Mutations of a minibinder against a DUF1428 domain-containing protein from Veronia

Target sequence: MIYVDGLVTALPKELCQSYMDCINDSEPLVRKHGALKVVPVQDDRLEKYLEPEDLRADRNSIVLFWIIWPSHEIRRLGMASVLSDPRLDDMVNPSVFHGKRIEVTELDQYTCH

Starting binder sequence: MKKEYKRKDRESIVEIKDDKLIIKTKFKDGRIQKIVIPLSFLREQLAKELGDPTFKSISVTEEFFDDGDIISVIFELQ

Folding the sequences together gives this model.
């Protein structure tokens, strides 16, 4: 039975693409922890789901991404590993994200393997 | 349902009401952030990603990420 995490956060609009790039760059390591896929959602409607009542957050938007797991048990173990892996800190802690991208060679993973 | 999460620099209330996921965050400096996403949008986007999936059920759960500022919603598929 497939399990999917839908992960939601808000951050400055100018950082959203860099954060989505970070999510995509993190996929090989998240797959090494047992995930089938990691993919951000691209849909123009997302920004309107951040309510305008926040007068200081009109420069922000929403990033939503999926982590797809093959089973409940693999998700349970894999997500615990993801949350504790310092190489994935930028993906799971977007509040401290500064536009940095994960260097793939430092993750000891390649998409072809 | 309604859940409260307190973190070092913020508090969040997460609830599912009227077929919507609602995340309201109050920051230490007084900022308010409110995210309201229809569950139908979440289902639609997930269905697009998986091609033409056969859903057994979709459960929005209270299992959320750690002390970061990211919230996780879990979907269960056939």
């Amino acid at each position: 039975m497939i399990y999917v995490d839908g992960l939601v956060t808000a951050l400055p609009k100018e950082l959203c693409q860099s954060y989505m790039d970070c999510i995509n760059d993190s996929e090989p390591l998240v797959r090494k922890h047992g995930a089938l896929k990691v993919v951000p959602v691209q849909d123009d409607r997302l920004e309107k789901y951040l309510e305008p009542e926040d007068l200081r957050a009109d420069r922000n938007s929403i990033v939503l991404f999926w982590i797809i797991w093959p089973s409940h048990e693999i998700r349970r173990l894999g997500m615990a590993s993801v949350l504790s892996d310092p190489r994935l800190d930028d993906m799971v802690n977007p509040s401290v994200f500064h536009g940095k991208r994960i260097e793939v060679t430092e993750l000891d993973q390649y998409t072809c393997h | 349902m309604k859940k409260e999460y307190k973190r070092k620099d913020r508090e969040s209330i997460v609830e599912i009401k009227d077929d919507k996921l609602i995340i309201k965050t109050k920051f230490k400096d007084g900022r308010i952030q409110k995210i309201v996403i229809p569950l139908s949008f979440l289902r639609e986007q997930l269905a697009k990603e998986l091609g033409d999936p056969t859903f057994k059920s979709i459960s929005v759960t209270e299992e959320f990420f750690d002390d970061g500022d990211i919230i996780s919603v879990i979907f269960e598929l056939q």

All structures and outcomes described here were predicted by computation, and none was measured.

The first variant changed glutamine 33 to arginine, valine 36 to tyrosine and isoleucine 37 to leucine. With these mutations, the modelled complex held about as well as before, and the starting design remained the current lead. Along this binder strand, Arg33 added contact with target Ala10, while Tyr36 kept the backbone pairing with target Tyr49 but lost contact with target Glu51. Leu37 met target Val8 and Tyr49 as isoleucine had.

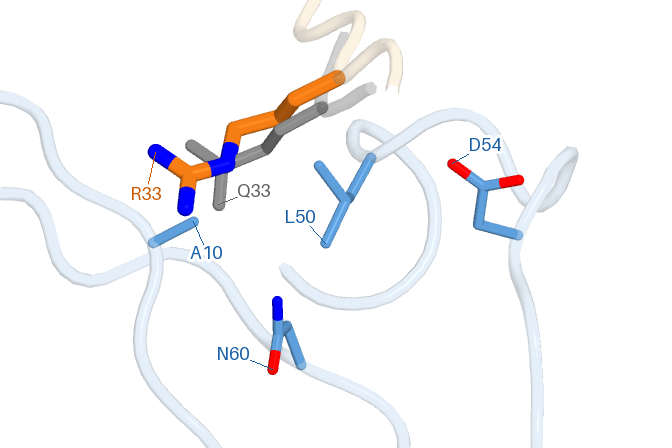
Glutamine 33 to arginine near target Ala10 and Leu50, with the old side chain gray, the new one orange and target residues blue. Here and below, any dashes link polar atoms that lie close in one sampled model; the discussion ignores those that don't recur across predictions.

Isoleucine 71 to tyrosine, isoleucine 74 to valine and glutamate 76 to serine were evaluated next, and the resulting binder was predicted to be about as tight as the current lead, which was retained. In the binder's last strand, Tyr71 preserved the backbone pairing with target Val8. Val74 lost contact with target Tyr3, and Ser76 gave up a hydrogen bond to it, suggesting that these side-chain interactions mattered little.

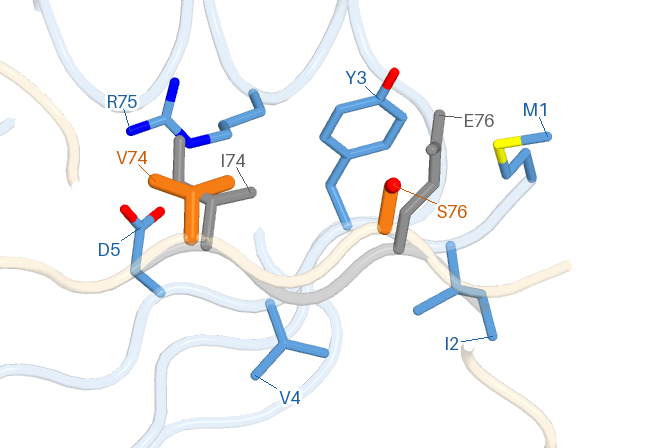
Isoleucine 74 to valine and glutamate 76 to serine, with target Met1, Tyr3 and Arg75.

Phenylalanine 65 to glycine, aspartate 69 to glutamate, isoleucine 70 to valine and isoleucine 74 to threonine were together expected to strengthen binding, and this variant became the current lead. Binder loop residue 65 traded hydrophobic packing for a backbone hydrogen bond with target Val92, perhaps aided by glycine's flexibility. Glu69 added a hydrogen bond to target Ser95, and Thr74 bonded to target Asp5 and Arg75, polar partners suited to a hydroxyl. The smaller Val70 lost target Thr9 and Phe65.

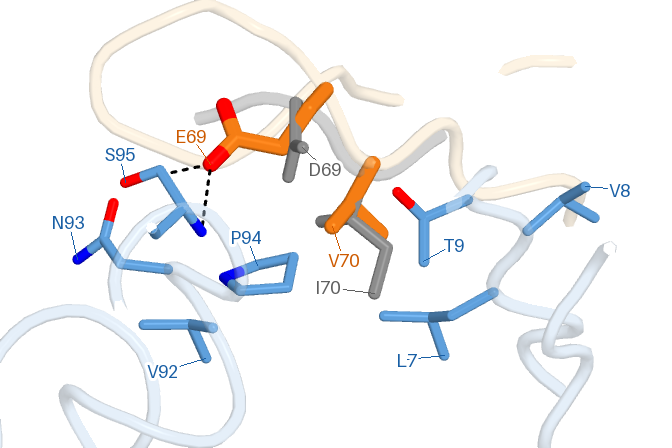
Isoleucine 70 to valine and aspartate 69 to glutamate, with target Leu7, Thr9, Pro94 and Ser95.

Owing to lysine 34 to histidine, phenylalanine 41 to tyrosine and glutamate 76 to leucine, the predicted complex weakened, and the variant was dropped. Binder His34 lost a salt bridge with target Glu51, and Leu76 could not hydrogen-bond to target Tyr3. Tyr41, in the binder helix, kept the same neighbors. The salt bridge was a plausible cause, since an earlier variant had tolerated losing the Tyr3 bond.

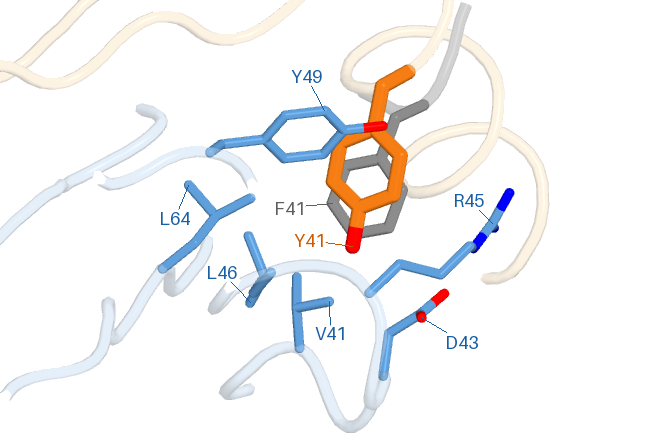
Phenylalanine 41 to tyrosine among target Asp43, Arg45, Leu46 and Tyr49.

The next variant carried isoleucine 32 to arginine, glutamate 49 to aspartate and glutamate 62 to methionine, and was predicted to be a far looser binder than the current lead. The binder shifted position, and its salt bridges from Glu49 to target Lys37 and from Glu62 to target Arg75 disappeared. Aspartate may have been too short to reach, and methionine had no charge. Binder Arg32 stayed against target Glu53.

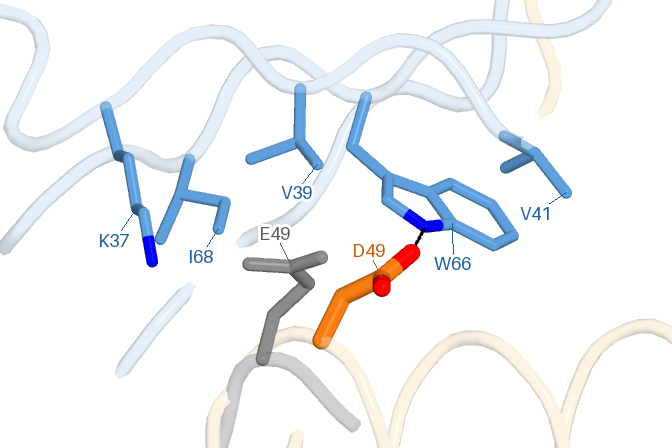
Glutamate 49 to aspartate near target Lys37, Val39 and Trp66.

Valine 36 to threonine, aspartate 66 to asparagine and valine 70 to isoleucine were expected to strengthen binding, and all were carried into the new current lead. The restored binder Ile70 reached target Val92 as well as Leu7 and Pro94, probably filling this hydrophobic patch more fully. Asn66 lost a salt bridge with target Arg101 but settled against target Asn93, and Thr36 kept its backbone pairing.

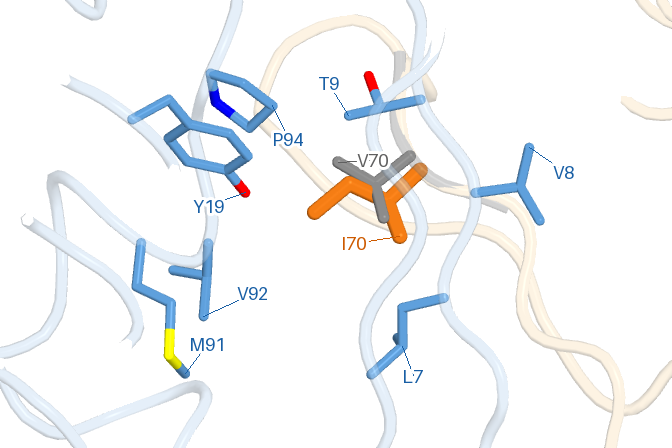
Valine 70 to isoleucine beside target Leu7, Val92 and Pro94.

With glutamine 45 to lysine, glutamate 69 to isoleucine, isoleucine 70 to leucine and phenylalanine 75 to histidine, the modelled complex weakened greatly. Binder Ile69 lost the hydrogen bonds to target Thr9 and Ser95, and His75 no longer rested against target Trp66. Lys45 formed a salt bridge with target Asp43 but approached the like-charged target Arg45. Leu70 kept its packing, so the lost polar bonds and aromatic contact seemed likelier causes.

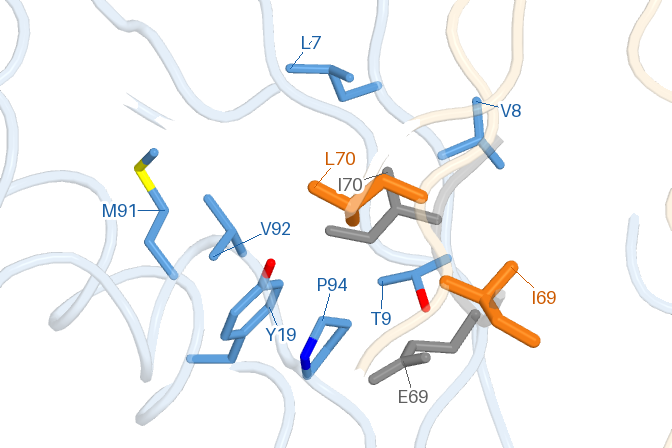
Isoleucine 70 to leucine and glutamate 69 to isoleucine, with target Leu7, Thr9, Val92 and Pro94.

Isoleucine 32 to leucine, glutamine 33 to arginine, phenylalanine 41 to leucine and leucine 42 to alanine gave a binder predicted to be much looser than the current lead. In the binder helix, Leu41 lost target Asp43 and Leu46, and Ala42 lost target Leu64, probably leaving this surface underfilled. Leu32 slipped off target Glu53, while Arg33 stayed on target Leu50.

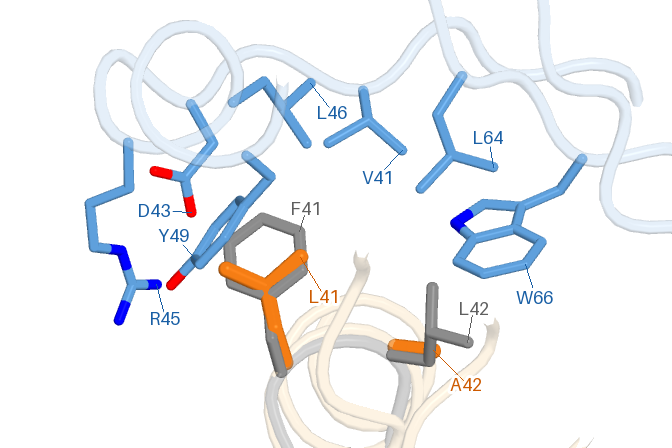
Phenylalanine 41 to leucine and leucine 42 to alanine, with target Leu46, Tyr49, Leu64 and Trp66.

Leucine 46 to tyrosine, glutamate 62 to glutamine, phenylalanine 64 to serine and valine 73 to isoleucine were expected to weaken binding sharply. Binder Phe64 had covered target Leu7, Met79, Leu83 and Val92, a nonpolar surface that a small, polar serine only grazed. Tyr46 lost target Val4, and Gln62 lost the salt bridge with target Arg75. Ile73 remained paired with target Gly6.

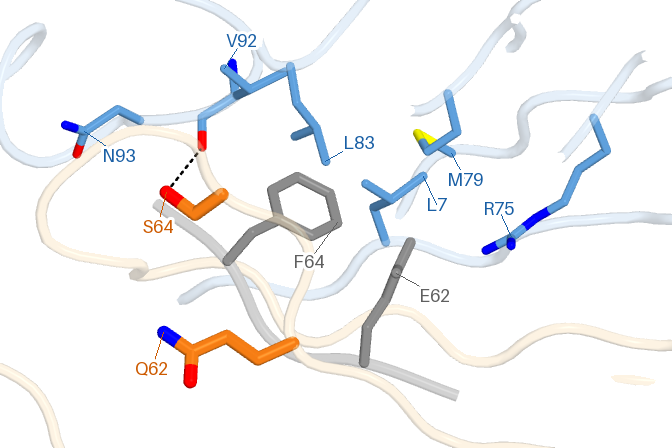
Phenylalanine 64 to serine and glutamate 62 to glutamine, with target Arg75, Met79, Leu83 and Val92.

Following glutamine 33 to glutamate, phenylalanine 41 to tryptophan, glutamate 69 to valine and glutamate 76 to methionine, the predicted complex became much weaker. Binder Trp41 reached further, to target Val41 and Leu64, but the binder moved, possibly to accommodate the larger ring. Val69 lost the bonds to target Thr9 and Ser95, Met76 lost that to target Tyr3, and Glu33 drew away from target Leu50.

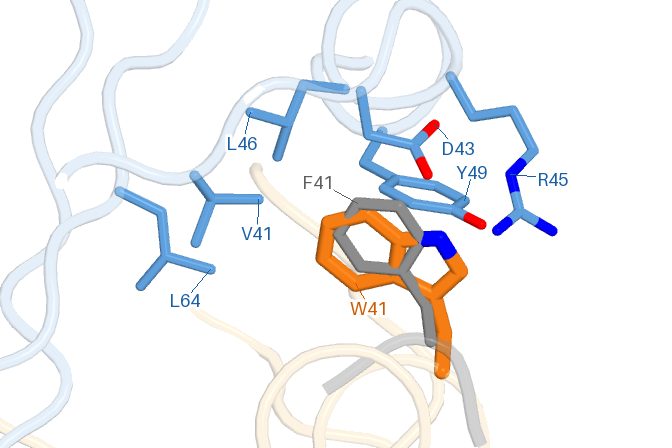
Phenylalanine 41 to tryptophan among target Val41, Leu46, Tyr49 and Leu64.

Glutamate 62 to aspartate, valine 73 to asparagine and phenylalanine 75 to leucine were then evaluated, yielding a far looser predicted binder than the current lead. The binder was displaced, and its positions 73 and 75 no longer paired with target Gly6 and Val4. Asparagine favors strands less than valine does, which may have undermined the pairing. Leu75 left target Trp66, and Asp62 made no lasting contact.

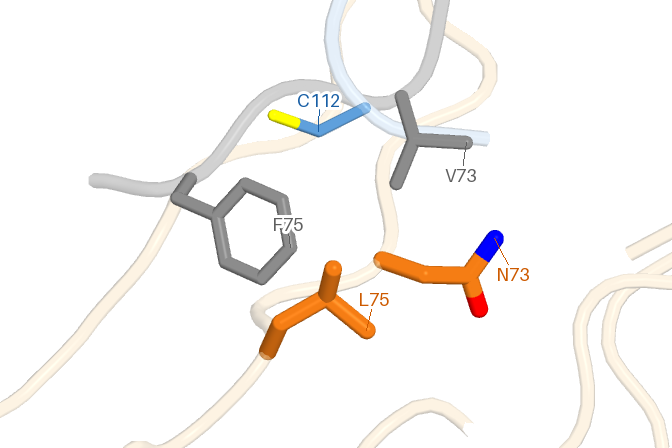
Valine 73 to asparagine and phenylalanine 75 to leucine, with target Cys112 and the old binder laid onto the new pose.

Glutamine 33 to arginine, glutamate 69 to aspartate and leucine 77 to proline were expected to weaken binding. Binder Arg33 gained a salt bridge with target Glu53, and Asp69 kept glutamate's hydrogen bonds. Proline, however, has no amide hydrogen, and position 77 lost its backbone pairing with target Ile2, probably fraying the end of the shared sheet.

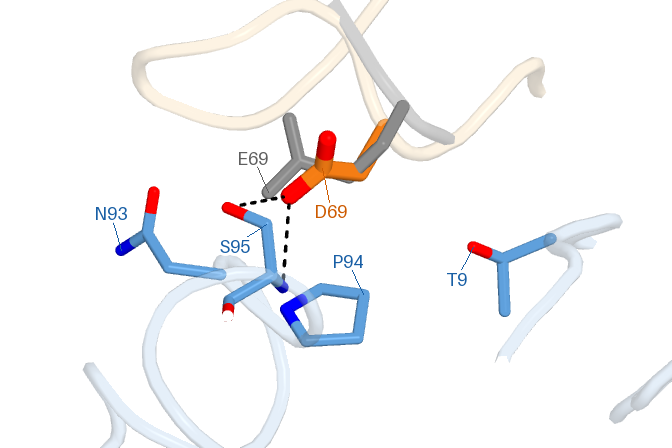
Glutamate 69 to aspartate near target Thr9, Pro94 and Ser95.

Owing to phenylalanine 41 to valine, glutamate 49 to alanine and isoleucine 71 to valine, the modelled complex weakened severely. Binder Val41 retained only target Tyr49, and Ala49 could not form the salt bridge with target Lys37. The binder shifted, and Val71 lost its pairing with target Val8. Because tyrosine had preserved that pairing, the loss may have followed from the helix changes.

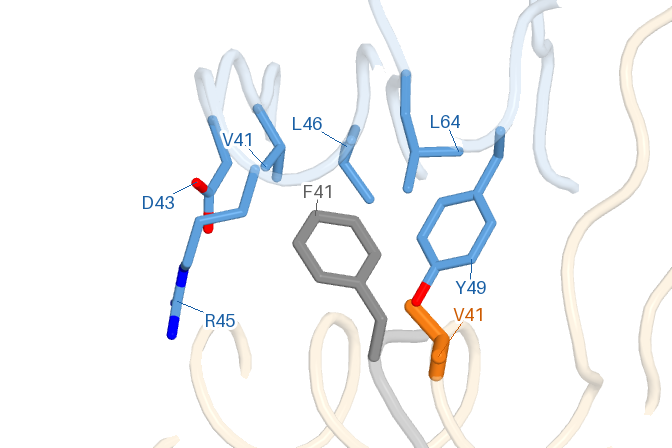
Phenylalanine 41 to valine with target Asp43, Arg45, Leu46 and Tyr49.

Glycine 65 to alanine, asparagine 66 to methionine, glutamate 69 to aspartate and leucine 77 to isoleucine produced a binder predicted to be looser than the current lead. Binder Gly65 had only brushed the target in that lead, but now neither Ala65 nor Met66 held steady contact, and the bond to target Asn93 was gone, suggesting a poorer loop fit. Asp69 lost one bond to target Ser95, while Ile77 stayed paired with target Ile2.

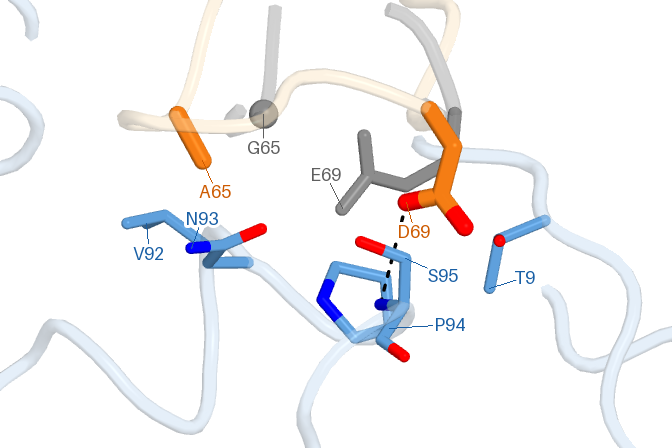
Glutamate 69 to aspartate and glycine 65 to alanine, with target Val92, Asn93 and Ser95.

Glutamine 45 to asparagine, isoleucine 70 to tyrosine and serine 72 to threonine were expected to weaken binding greatly. The shorter binder Asn45 lost the hydrogen bond to target Asp43, and Thr72 lost that to target Asp5. Tyr70 left target Val92 but gained other neighbors and bonded to target Tyr19. Its ring may have crowded the site, although the contacts did not establish this.

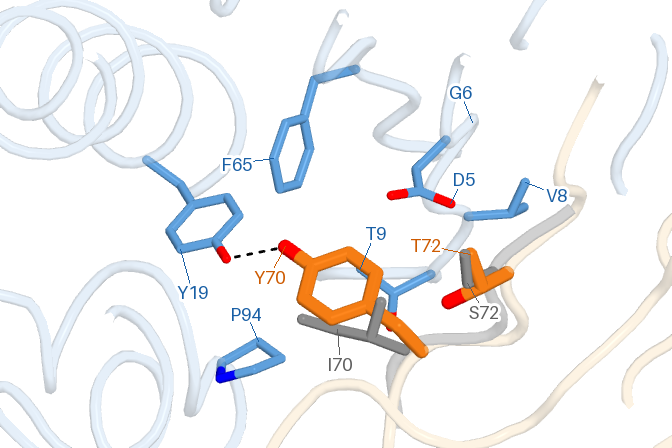
Isoleucine 70 to tyrosine and serine 72 to threonine, with target Asp5, Thr9, Tyr19 and Pro94.

With leucine 42 to lysine, leucine 50 to glutamine and serine 72 to aspartate, the predicted complex weakened drastically, and no reliable binding arrangement emerged. The binder's leucines had lain against target Leu64, Trp66 and Ile68, an unfavorable setting for polar side chains. Aspartate would also have faced target Asp5, serine's former partner, probably causing repulsion.

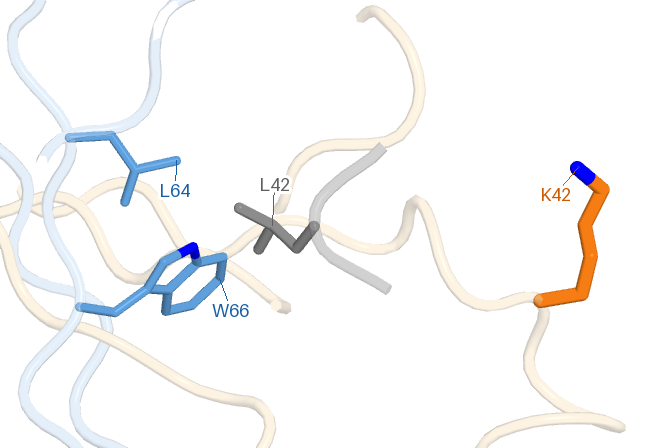
Leucine 42 to lysine beside target Leu64 and Trp66, with the variant laid onto the earlier design's pose.

Threonine 61 to asparagine, glutamate 63 to proline and phenylalanine 64 to isoleucine gave a binder predicted to be tighter than the current lead, which it replaced. Binder Ile64 kept target Leu83 and Val92 but lost Leu7 and Met79. Target Arg75 lost its bonds to binder residues 61 and 62 and regained one with Thr74, while binder Ile32 gained a backbone bond to target Glu53. The contacts did not clearly explain the improvement; Pro63, which made no steady contact, may have stiffened the loop.

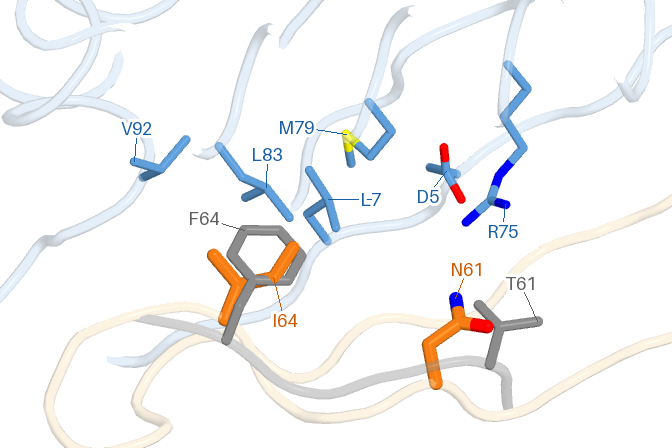
Phenylalanine 64 to isoleucine and threonine 61 to asparagine, with target Arg75, Leu83 and Val92.

This variant was the best overall, with a confidently modelled interface and far stronger predicted binding than the starting design. It had acquired Thr36, Asn61, Pro63, Ile64, Gly65, Asn66, Glu69 and Thr74.

Final binder sequence: MKKEYKRKDRESIVEIKDDKLIIKTKFKDGRIQKITIPLSFLREQLAKELGDPTFKSISVNEPIGNDGEIISVTFELQ

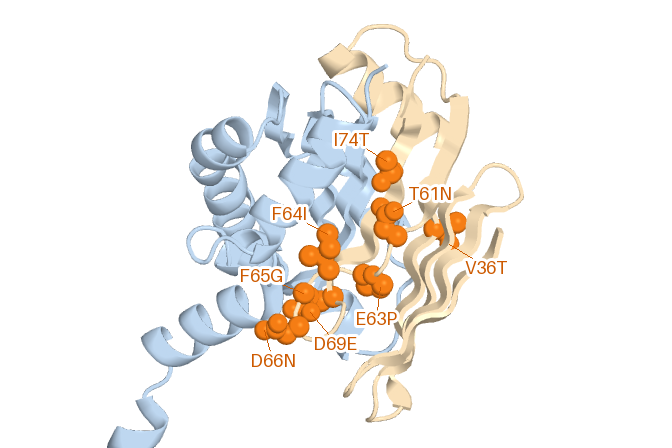
The final complex, with the target pale blue, the binder pale orange and side chains that differ from the start shown as orange spheres.

Because mutations always came in groups, preferences at single positions remained inferences. The predictions favored intact backbone pairing of binder positions 71, 73, 75 and 77 with target Val8, Gly6, Val4 and Ile2, and of positions 34 and 36 with target Glu51 and Tyr49. They favored binder Phe41 against target Leu46 and Tyr49, Phe75 against target Trp66, and leucines at 42, 46 and 50 over target Val4, Trp66 and Ile68. Around target Val92, they favored a hydrophobic residue at binder position 64, glycine at 65 and a beta-branched aliphatic residue at 70.

Among polar contacts, the predictions favored binder Lys34 with target Glu51, Gln45 with Asp43, Glu49 with Lys37, Glu69 with Ser95, and Thr74 with Asp5 and Arg75. They disfavored variants that replaced binder Phe41, shrank or polarized the hydrophobic residues of the helix, made position 69 nonpolar, placed an acid opposite target Asp5, or put asparagine or proline at paired positions of the last strand.